A binder for this site on a prophage protein faces a chemically mixed surface: helices and loops that place nonpolar side chains beside carboxylates and amides. Covering the nonpolar groups releases water favorably, while covering the polar ones costs energy unless they find new partners.

Target sequence: MTEANLQRNNYEGLCLAPDSFANNIHDLLCAVVVLQMSDNDAIKRTGDEVLEFARCYAEAAAEKELSS

Starting binder, a 118-residue nanobody: QVQLVETGGGLVQPGGSLKLSCAASGSIFDLNIMGWYRQAPGKQRELVATMFKNIVIASEDSVKGRFTISRDNAKNTVYLQMNSLKPEDTAVYYCNAVRLRGGGADYWGQGTQVTVSS

Folding the sequences together gives this model.
């Protein structure tokens, strides 16, 4: 996560506006559920990485709300 | 109901480049996660890179700076540009797509062989 991303209305190209955030976080979490249910260890680990990305995206959204 | 077709594999010398393509067809409108994995002989399949929409969300450390994942939504195709190839990159490369709605599912292509050898 870069300083430039925190200073804009997006995180890594994803819009931080509340309705965009809600749709994107829903899709990301659905992806995590699907990936983590896999029998394949590499797919499960991808699910962990998607979850970490989603956490950072939500952190950026929360920080934006605190600074407004 | 989703078909993934990989192309672009082949034999290449160390230091060379290849560009892999994965074309998706069928019920493709909610495939927001697409990516590349690879499996070398005798090893477990591992992530290479994956995208959410047009955003790279994960990539394997050993390929960072050398491989670039990209996507053309008009063609429903995801690409892997592989530069500075090394013998340890030799593997079958698989395309994966994740359907997020309707109970969720993932789909795999048949794979394309990449061999880096002099």
């Amino acid at each position: 996560m870069t300083e430039a991303n925190l200073q804009r209305n997006n995180y890594e190209g994803l819009c931080l506006a509340p309705d965009s955030f809600a749709n994107n976080i829903h899709d990301l979490l659905c992806a995590v559920v699907v990936l983590q249910m896999s029998d394949n260890d590499a797919i499960k680990r991808t699910g962990d990485e998607v979850l970490e990305f989603a956490r950072c995206y939500a952190e950026a959204a929360a920080e934006k709300e605190l600074s407004s | 109901q989703v078909q993934l077709v990989e192309t672009g594999g082949g034999l290449v010398q160390p230091g060379g480049s290849l560009k892999l393509s994965c074309a998706a067809s069928g019920s493709i409108f909610d495939l927001n996660i697409m990516g590349w994995y690879r499996q070398a002989p005798g090893k477990q399949r591992e992530l290479v890179a994956t995208m959410f929409k047009n955003i790279v969300i994960a990539s394997e450390d050993s390929v960072k700076g050398r491989f670039t994942i990209s996507r053309d939504n008009a063609k429903n195709t995801v690409y892997l540009q592989m530069n500075s190839l090394k013998p340890e990159d030799t593997a079958v490369y698989y395309c994966n797509a994740v359907r997020l709605r309707g109970g969720g599912a993932d789909y795999w292509g048949q794979g394309t062989q990449v061999t880096v050898s002099s």

Every structure and outcome here is computed, and none has been tested by experiment. Numbering is sequential along each chain and follows no antibody scheme. Each design is made from, and compared with, the best one so far, called the parent sequence.

What does R101N/G104F do? In the binder's CDR3 loop, R101 forms a salt bridge with target D27, and G104 grazes target V34.

Prediction: The design is level with the parent sequence by the score. N101 has no lasting partner, while F104 lies against target C30 and V34. The added nonpolar contact may offset the lost bridge, or neither may matter much.

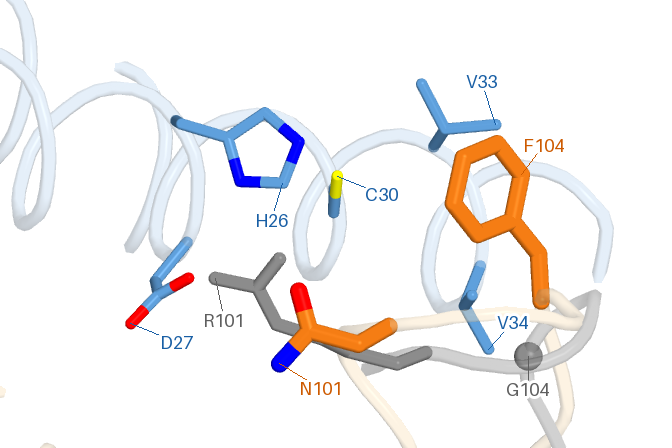
R101N/G104F near target H26, D27, C30, V33 and V34, with old side chains gray, new ones orange and target residues blue. Throughout, dashed lines are the polar contacts of just the one model drawn; the text goes by what most predictions agree on, which may be fewer bonds.

Binder S59, in CDR2, only brushes target E49. What follows from S59N?

Prediction: Binding is expected to stay about the same. N59 makes no consistent contact. Elsewhere, binder T50 meets target T46 and binder Y37 leaves target A42.

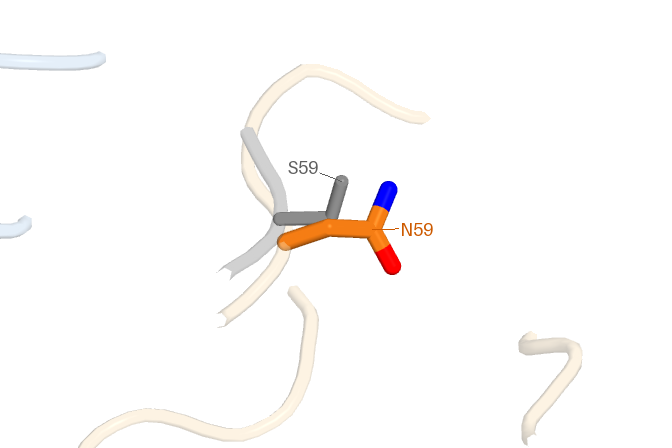
S59N, with no target residue near enough to draw.

CDR2 residue K53 hydrogen-bonds to target N24. How does K53Y fare?

Prediction: It is expected neither to help nor to hurt. Y53 bonds to target D27 instead, plausibly an even trade, and binder I55 loses touch with target F53.

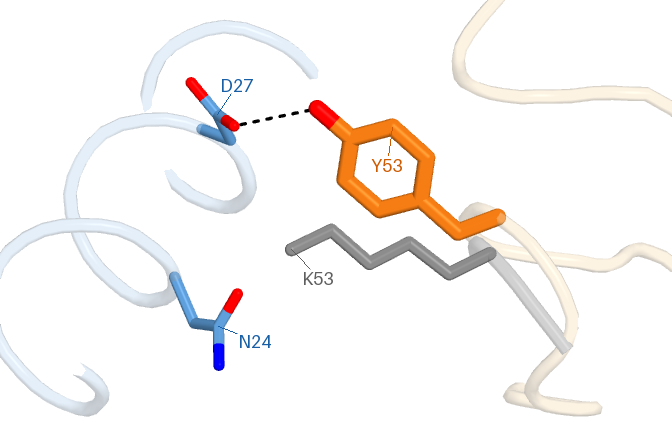
K53Y beside target N24 and D27.

What if S59L places a nonpolar side chain where the binder's serine skims target E49?

Prediction: Modelled binding is essentially unchanged. Like asparagine, leucine finds no regular partner, suggesting that this position lies outside the working interface.

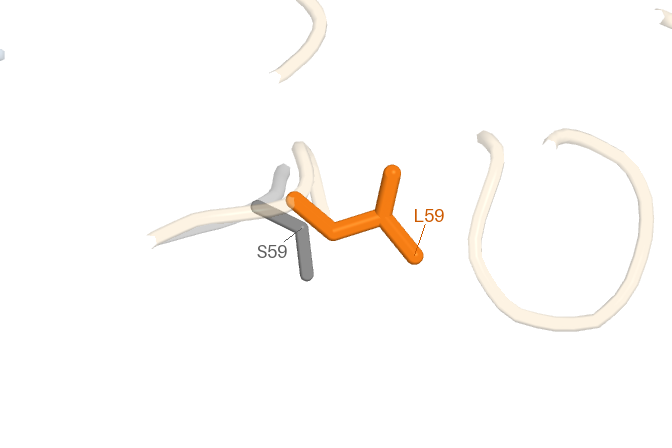
S59L, with no target residue within drawing range.

What comes of R101G/A105T, given that binder R101 pairs with target D27 and CDR3 residue A105 just reaches target V34?

Prediction: The design is comparable by the score. G101 gives up the salt bridge, and T105 remains marginal. With no new contact to compensate, the arginine appears dispensable.

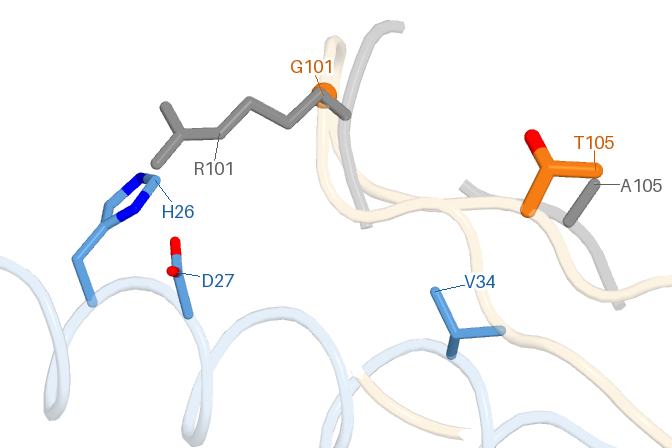
R101G/A105T near target H26, D27 and V34.

CDR3 residue D106 lightly touches target I43. Does lengthening it through D106E matter?

Prediction: Little change in binding is expected. E106 hydrogen-bonds to target S38, while binder I55 loses target F53. The new bond may be worth little more than the bonds to water it replaces.

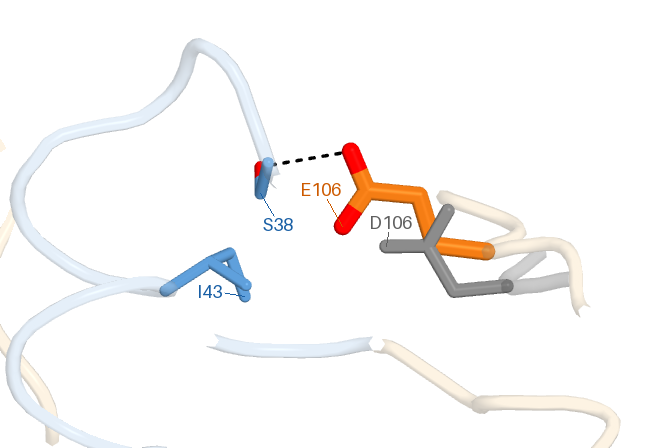
D106E with target S38 and I43.

In CDR2, F52 rests against target L14, N24, D27 and L28, and I55 against target E12, G13, L14 and F53. What does F52S/I55D do?

Prediction: The design is expected to be a far weaker binder, and it cannot be placed reliably on the target. Removing a ring and putting a carboxylate near target E12 could both be costly, but this design cannot separate them.

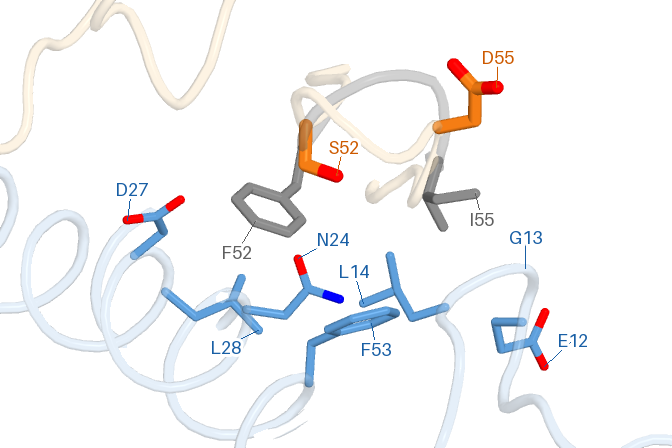
F52S/I55D laid onto the parent's pose, with target E12, G13, L14, N24, D27, L28 and F53.

CDR1 residue I33 sits against target A31. What is the effect of I33K?

Prediction: It is predicted to weaken binding greatly, and no trustworthy binding arrangement emerges. Lysine would probably bury a charge in largely nonpolar surroundings without a partner.

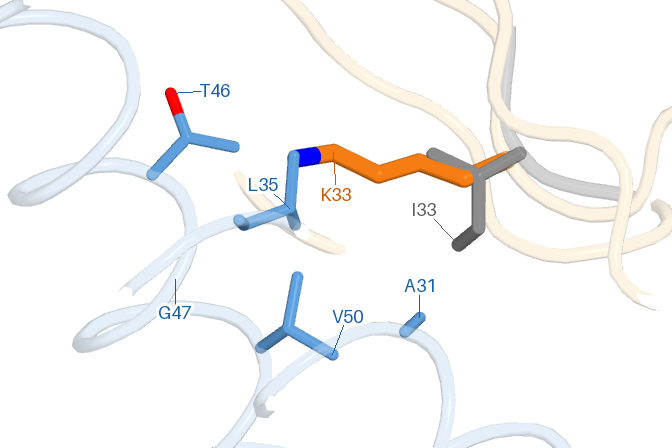
I33K overlaid on the parent's pose, among target A31, L35, T46, G47 and V50.

How does I55V/A105T compare? Binder I55 covers target E12, G13, L14 and F53, while binder A105 grazes target V34.

Prediction: It is about equal by the score, so the starting nanobody remains the parent sequence. V55 keeps the same partners and T105 stays peripheral, although binder V98 loses target L35. Isoleucine's extra carbon seems unnecessary.

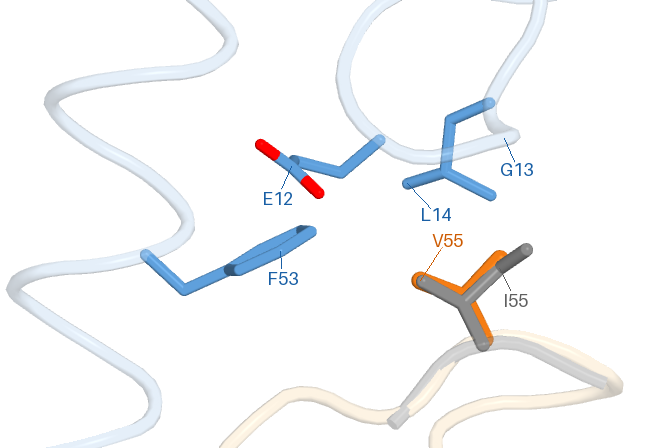
I55V against target E12, G13, L14 and F53.

CDR3 residue L100 lies across target D27, C30 and A31. What does L100F bring?

Prediction: Binding is expected to be similar. F100 keeps target D27 and C30, binder V98 takes over target A31, and binder Y37 loses target A42. The ring seems merely to redistribute contact.

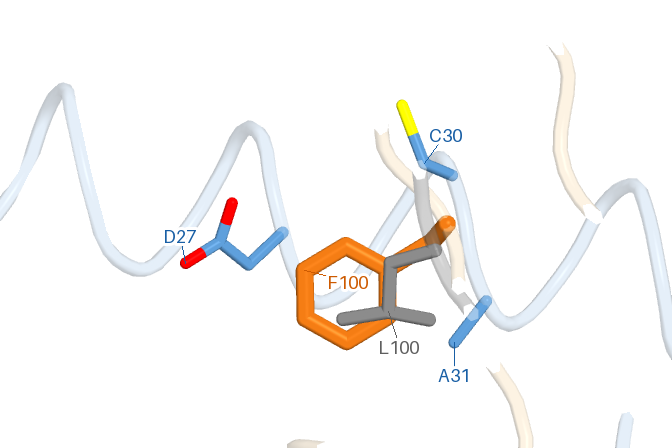
L100F beside target D27, C30 and A31.

What happens with I55T/R101K? Binder I55 contacts target F53 and the loop from E12 to L14, and binder R101 bridges to target D27.

Prediction: The design is superior by the score and becomes the parent sequence. T55 still touches target E12 and F53 and adds a hydrogen bond to the E12 backbone, while K101 has no stable partner. Binder K53 gains a salt bridge to target D27, and binder N96 meets target I43. Threonine's hydroxyl plausibly suits an exposed loop backbone, though this design alone cannot divide the credit.

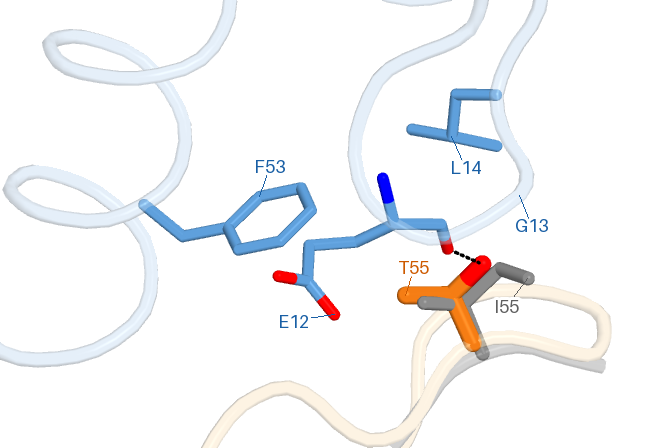
I55T with target E12, G13, L14 and F53.

Binder T55 now bonds to the target E12 backbone and touches target F53. What does T55I do, with binder K101 retained?

Prediction: The reversal is expected to hurt, so threonine stays. I55 recovers target G13 and L14 but lacks the hydrogen bond. Binder Y37 and L47 settle against target T46, and binder N96 leaves target I43. This comparison isolates position 55 and suggests that the polar bond outweighs broader nonpolar contact.

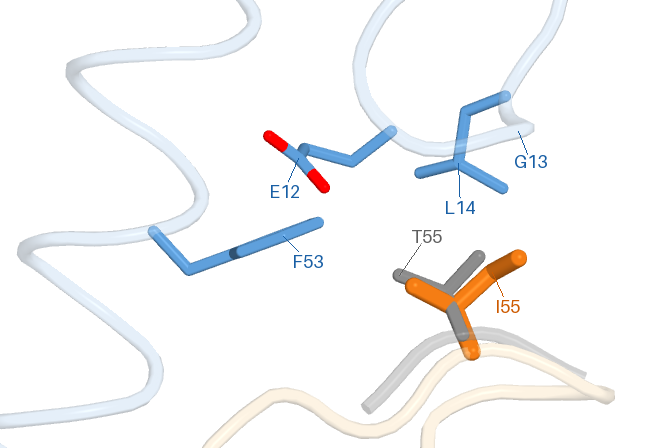
T55I with target E12, G13, L14 and F53.

What is the result of L100T, where the binder's leucine spans target D27, C30 and A31?

Prediction: It is predicted to strengthen binding and is carried forward. T100 keeps those partners and hydrogen-bonds to target D27. Binder Y37 and L47 press against target T46 and binder V98 reaches target A31, while binder N96 loses target I43. Unlike leucine or phenylalanine, threonine offers the carboxylate a donor, which may explain the gain.

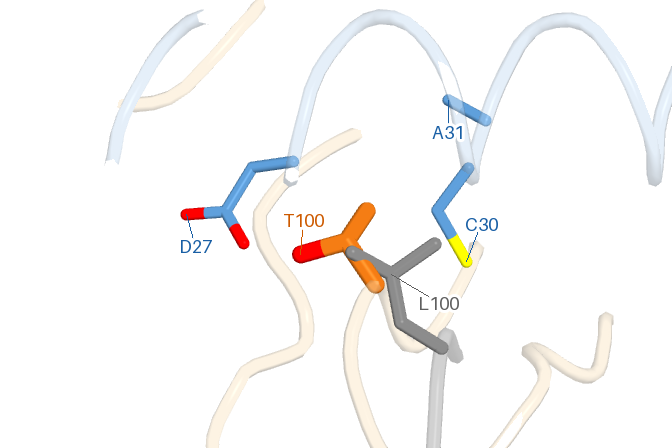
L100T beside target D27, C30 and A31.

CDR3 residue G103 makes glancing contact with target C30 and V34. How does G103L perform?

Prediction: The design roughly ties by the score and is not kept. L103 only brushes target V34, and binder T100 loses its hydrogen bond to target D27. That bond may therefore be only part of threonine's advantage.

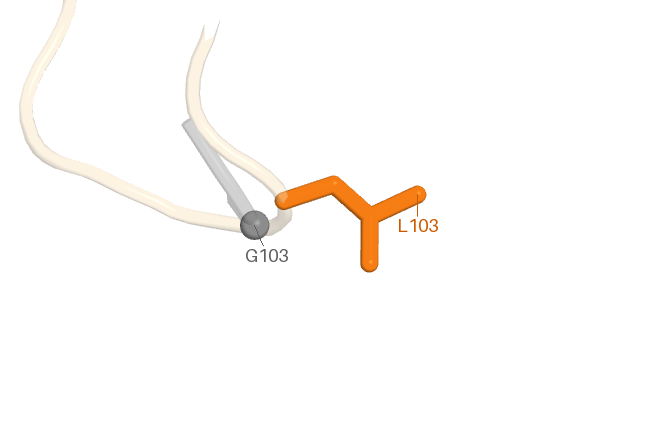
G103L, with no target residue close enough to show.

What does F52S/K101H do? Binder F52 contacts target L14, N24, D27 and L28. In the current parent sequence, K101 hydrogen-bonds to target N23 and forms a salt bridge with target D27.

Prediction: The design is far inferior by the score. Neither new residue holds onto the target. Binder N32 and K53 lose their hydrogen bonds to target D27 and N24 respectively, and binder Y37 loses its packing with target T46. The missing ring is a likely cause, although K101H may contribute.

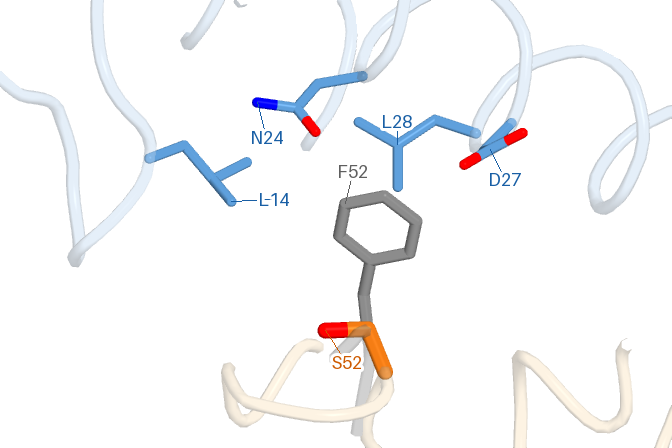
F52S among target L14, N24, D27 and L28.

What about F52G alone, at the binder position facing target L14, N24, D27 and L28?

Prediction: A much weaker binder is expected. G52 makes no lasting contact, binder K53 loses its bonds to target N24 and D27, and binder T55 shifts its packing from target E12 to L14. The ring probably both fills this surface and positions its neighbors, and glycine may also loosen the loop.

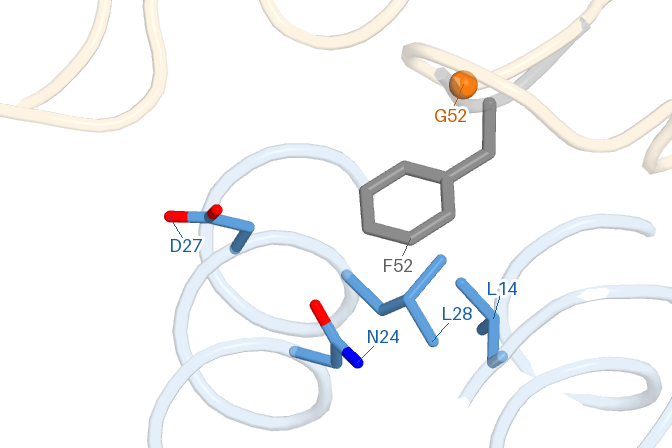
F52G among target L14, N24, D27 and L28.

Binder I33 touches target A31. What does the isomeric mutation I33L do?

Prediction: It is expected to help, and the design becomes the parent sequence. L33 keeps target A31 and also reaches target L35 and V50, while binder V98 gives up L35. Branching farther from the backbone apparently fits this nonpolar patch better, without the charge that lysine brings.

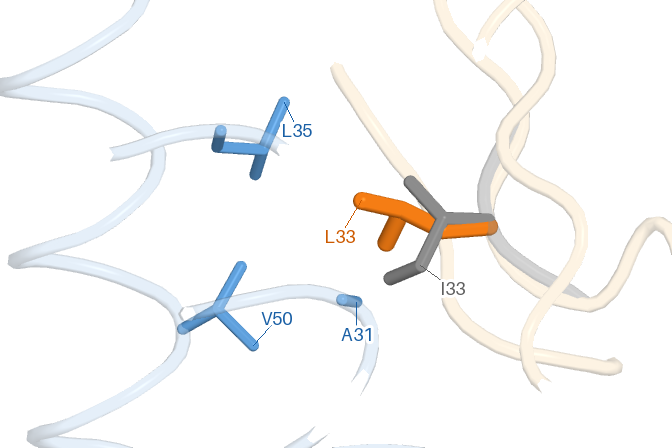
L33, from the mutation I33L, with target A31, L35 and V50.

CDR3 residue R99 scarcely reaches target C30. What follows from R99F?

Prediction: It is predicted to weaken binding, so arginine stays. F99 has no persistent target partner, and binder V98 regains target L35. These contacts do not explain the decline.

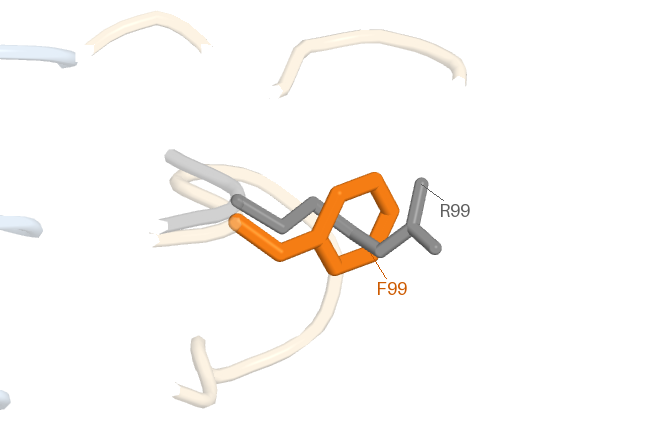
R99F, with no target residue near enough to draw.

The best design overall is I33L/I55T/L100T/R101K. It is far superior to the starting nanobody by the score, and its interface is predicted with confidence.

Final sequence: QVQLVETGGGLVQPGGSLKLSCAASGSIFDLNLMGWYRQAPGKQRELVATMFKNTVIASEDSVKGRFTISRDNAKNTVYLQMNSLKPEDTAVYYCNAVRTKGGGADYWGQGTQVTVSS

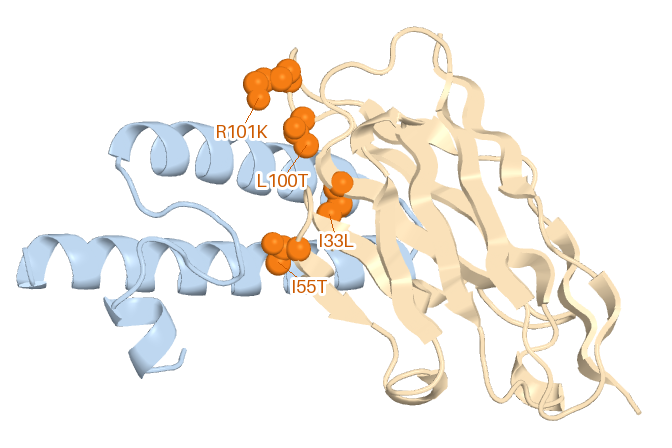
The whole final complex, with the target pale blue, the binder pale orange and side chains that differ from the start as orange spheres.

Against this target, the predictions favor well-fitted nonpolar side chains alongside small hydrogen-bond donors. On the binder, that means aromatic F52 against target L14 and L28, and L33 among target A31, L35 and V50. Threonine is favored at binder position 55, facing the target E12 backbone, and at position 100, facing target D27. Binder N32, K53 and K101 also engage that aspartate, although positions 53 and 101 tolerate substitution in the starting nanobody. Binder Y37, L47, I57, V98 and W108 supply further packing along the target helices, but their preferences are untested.

The predictions give no reward for extra bulk at binder positions 59 and 103, or for a ring at 100. They disfavor isoleucine in place of T55 and phenylalanine in place of R99, and most strongly they argue against putting lysine's charge at position 33 or stripping the ring from position 52.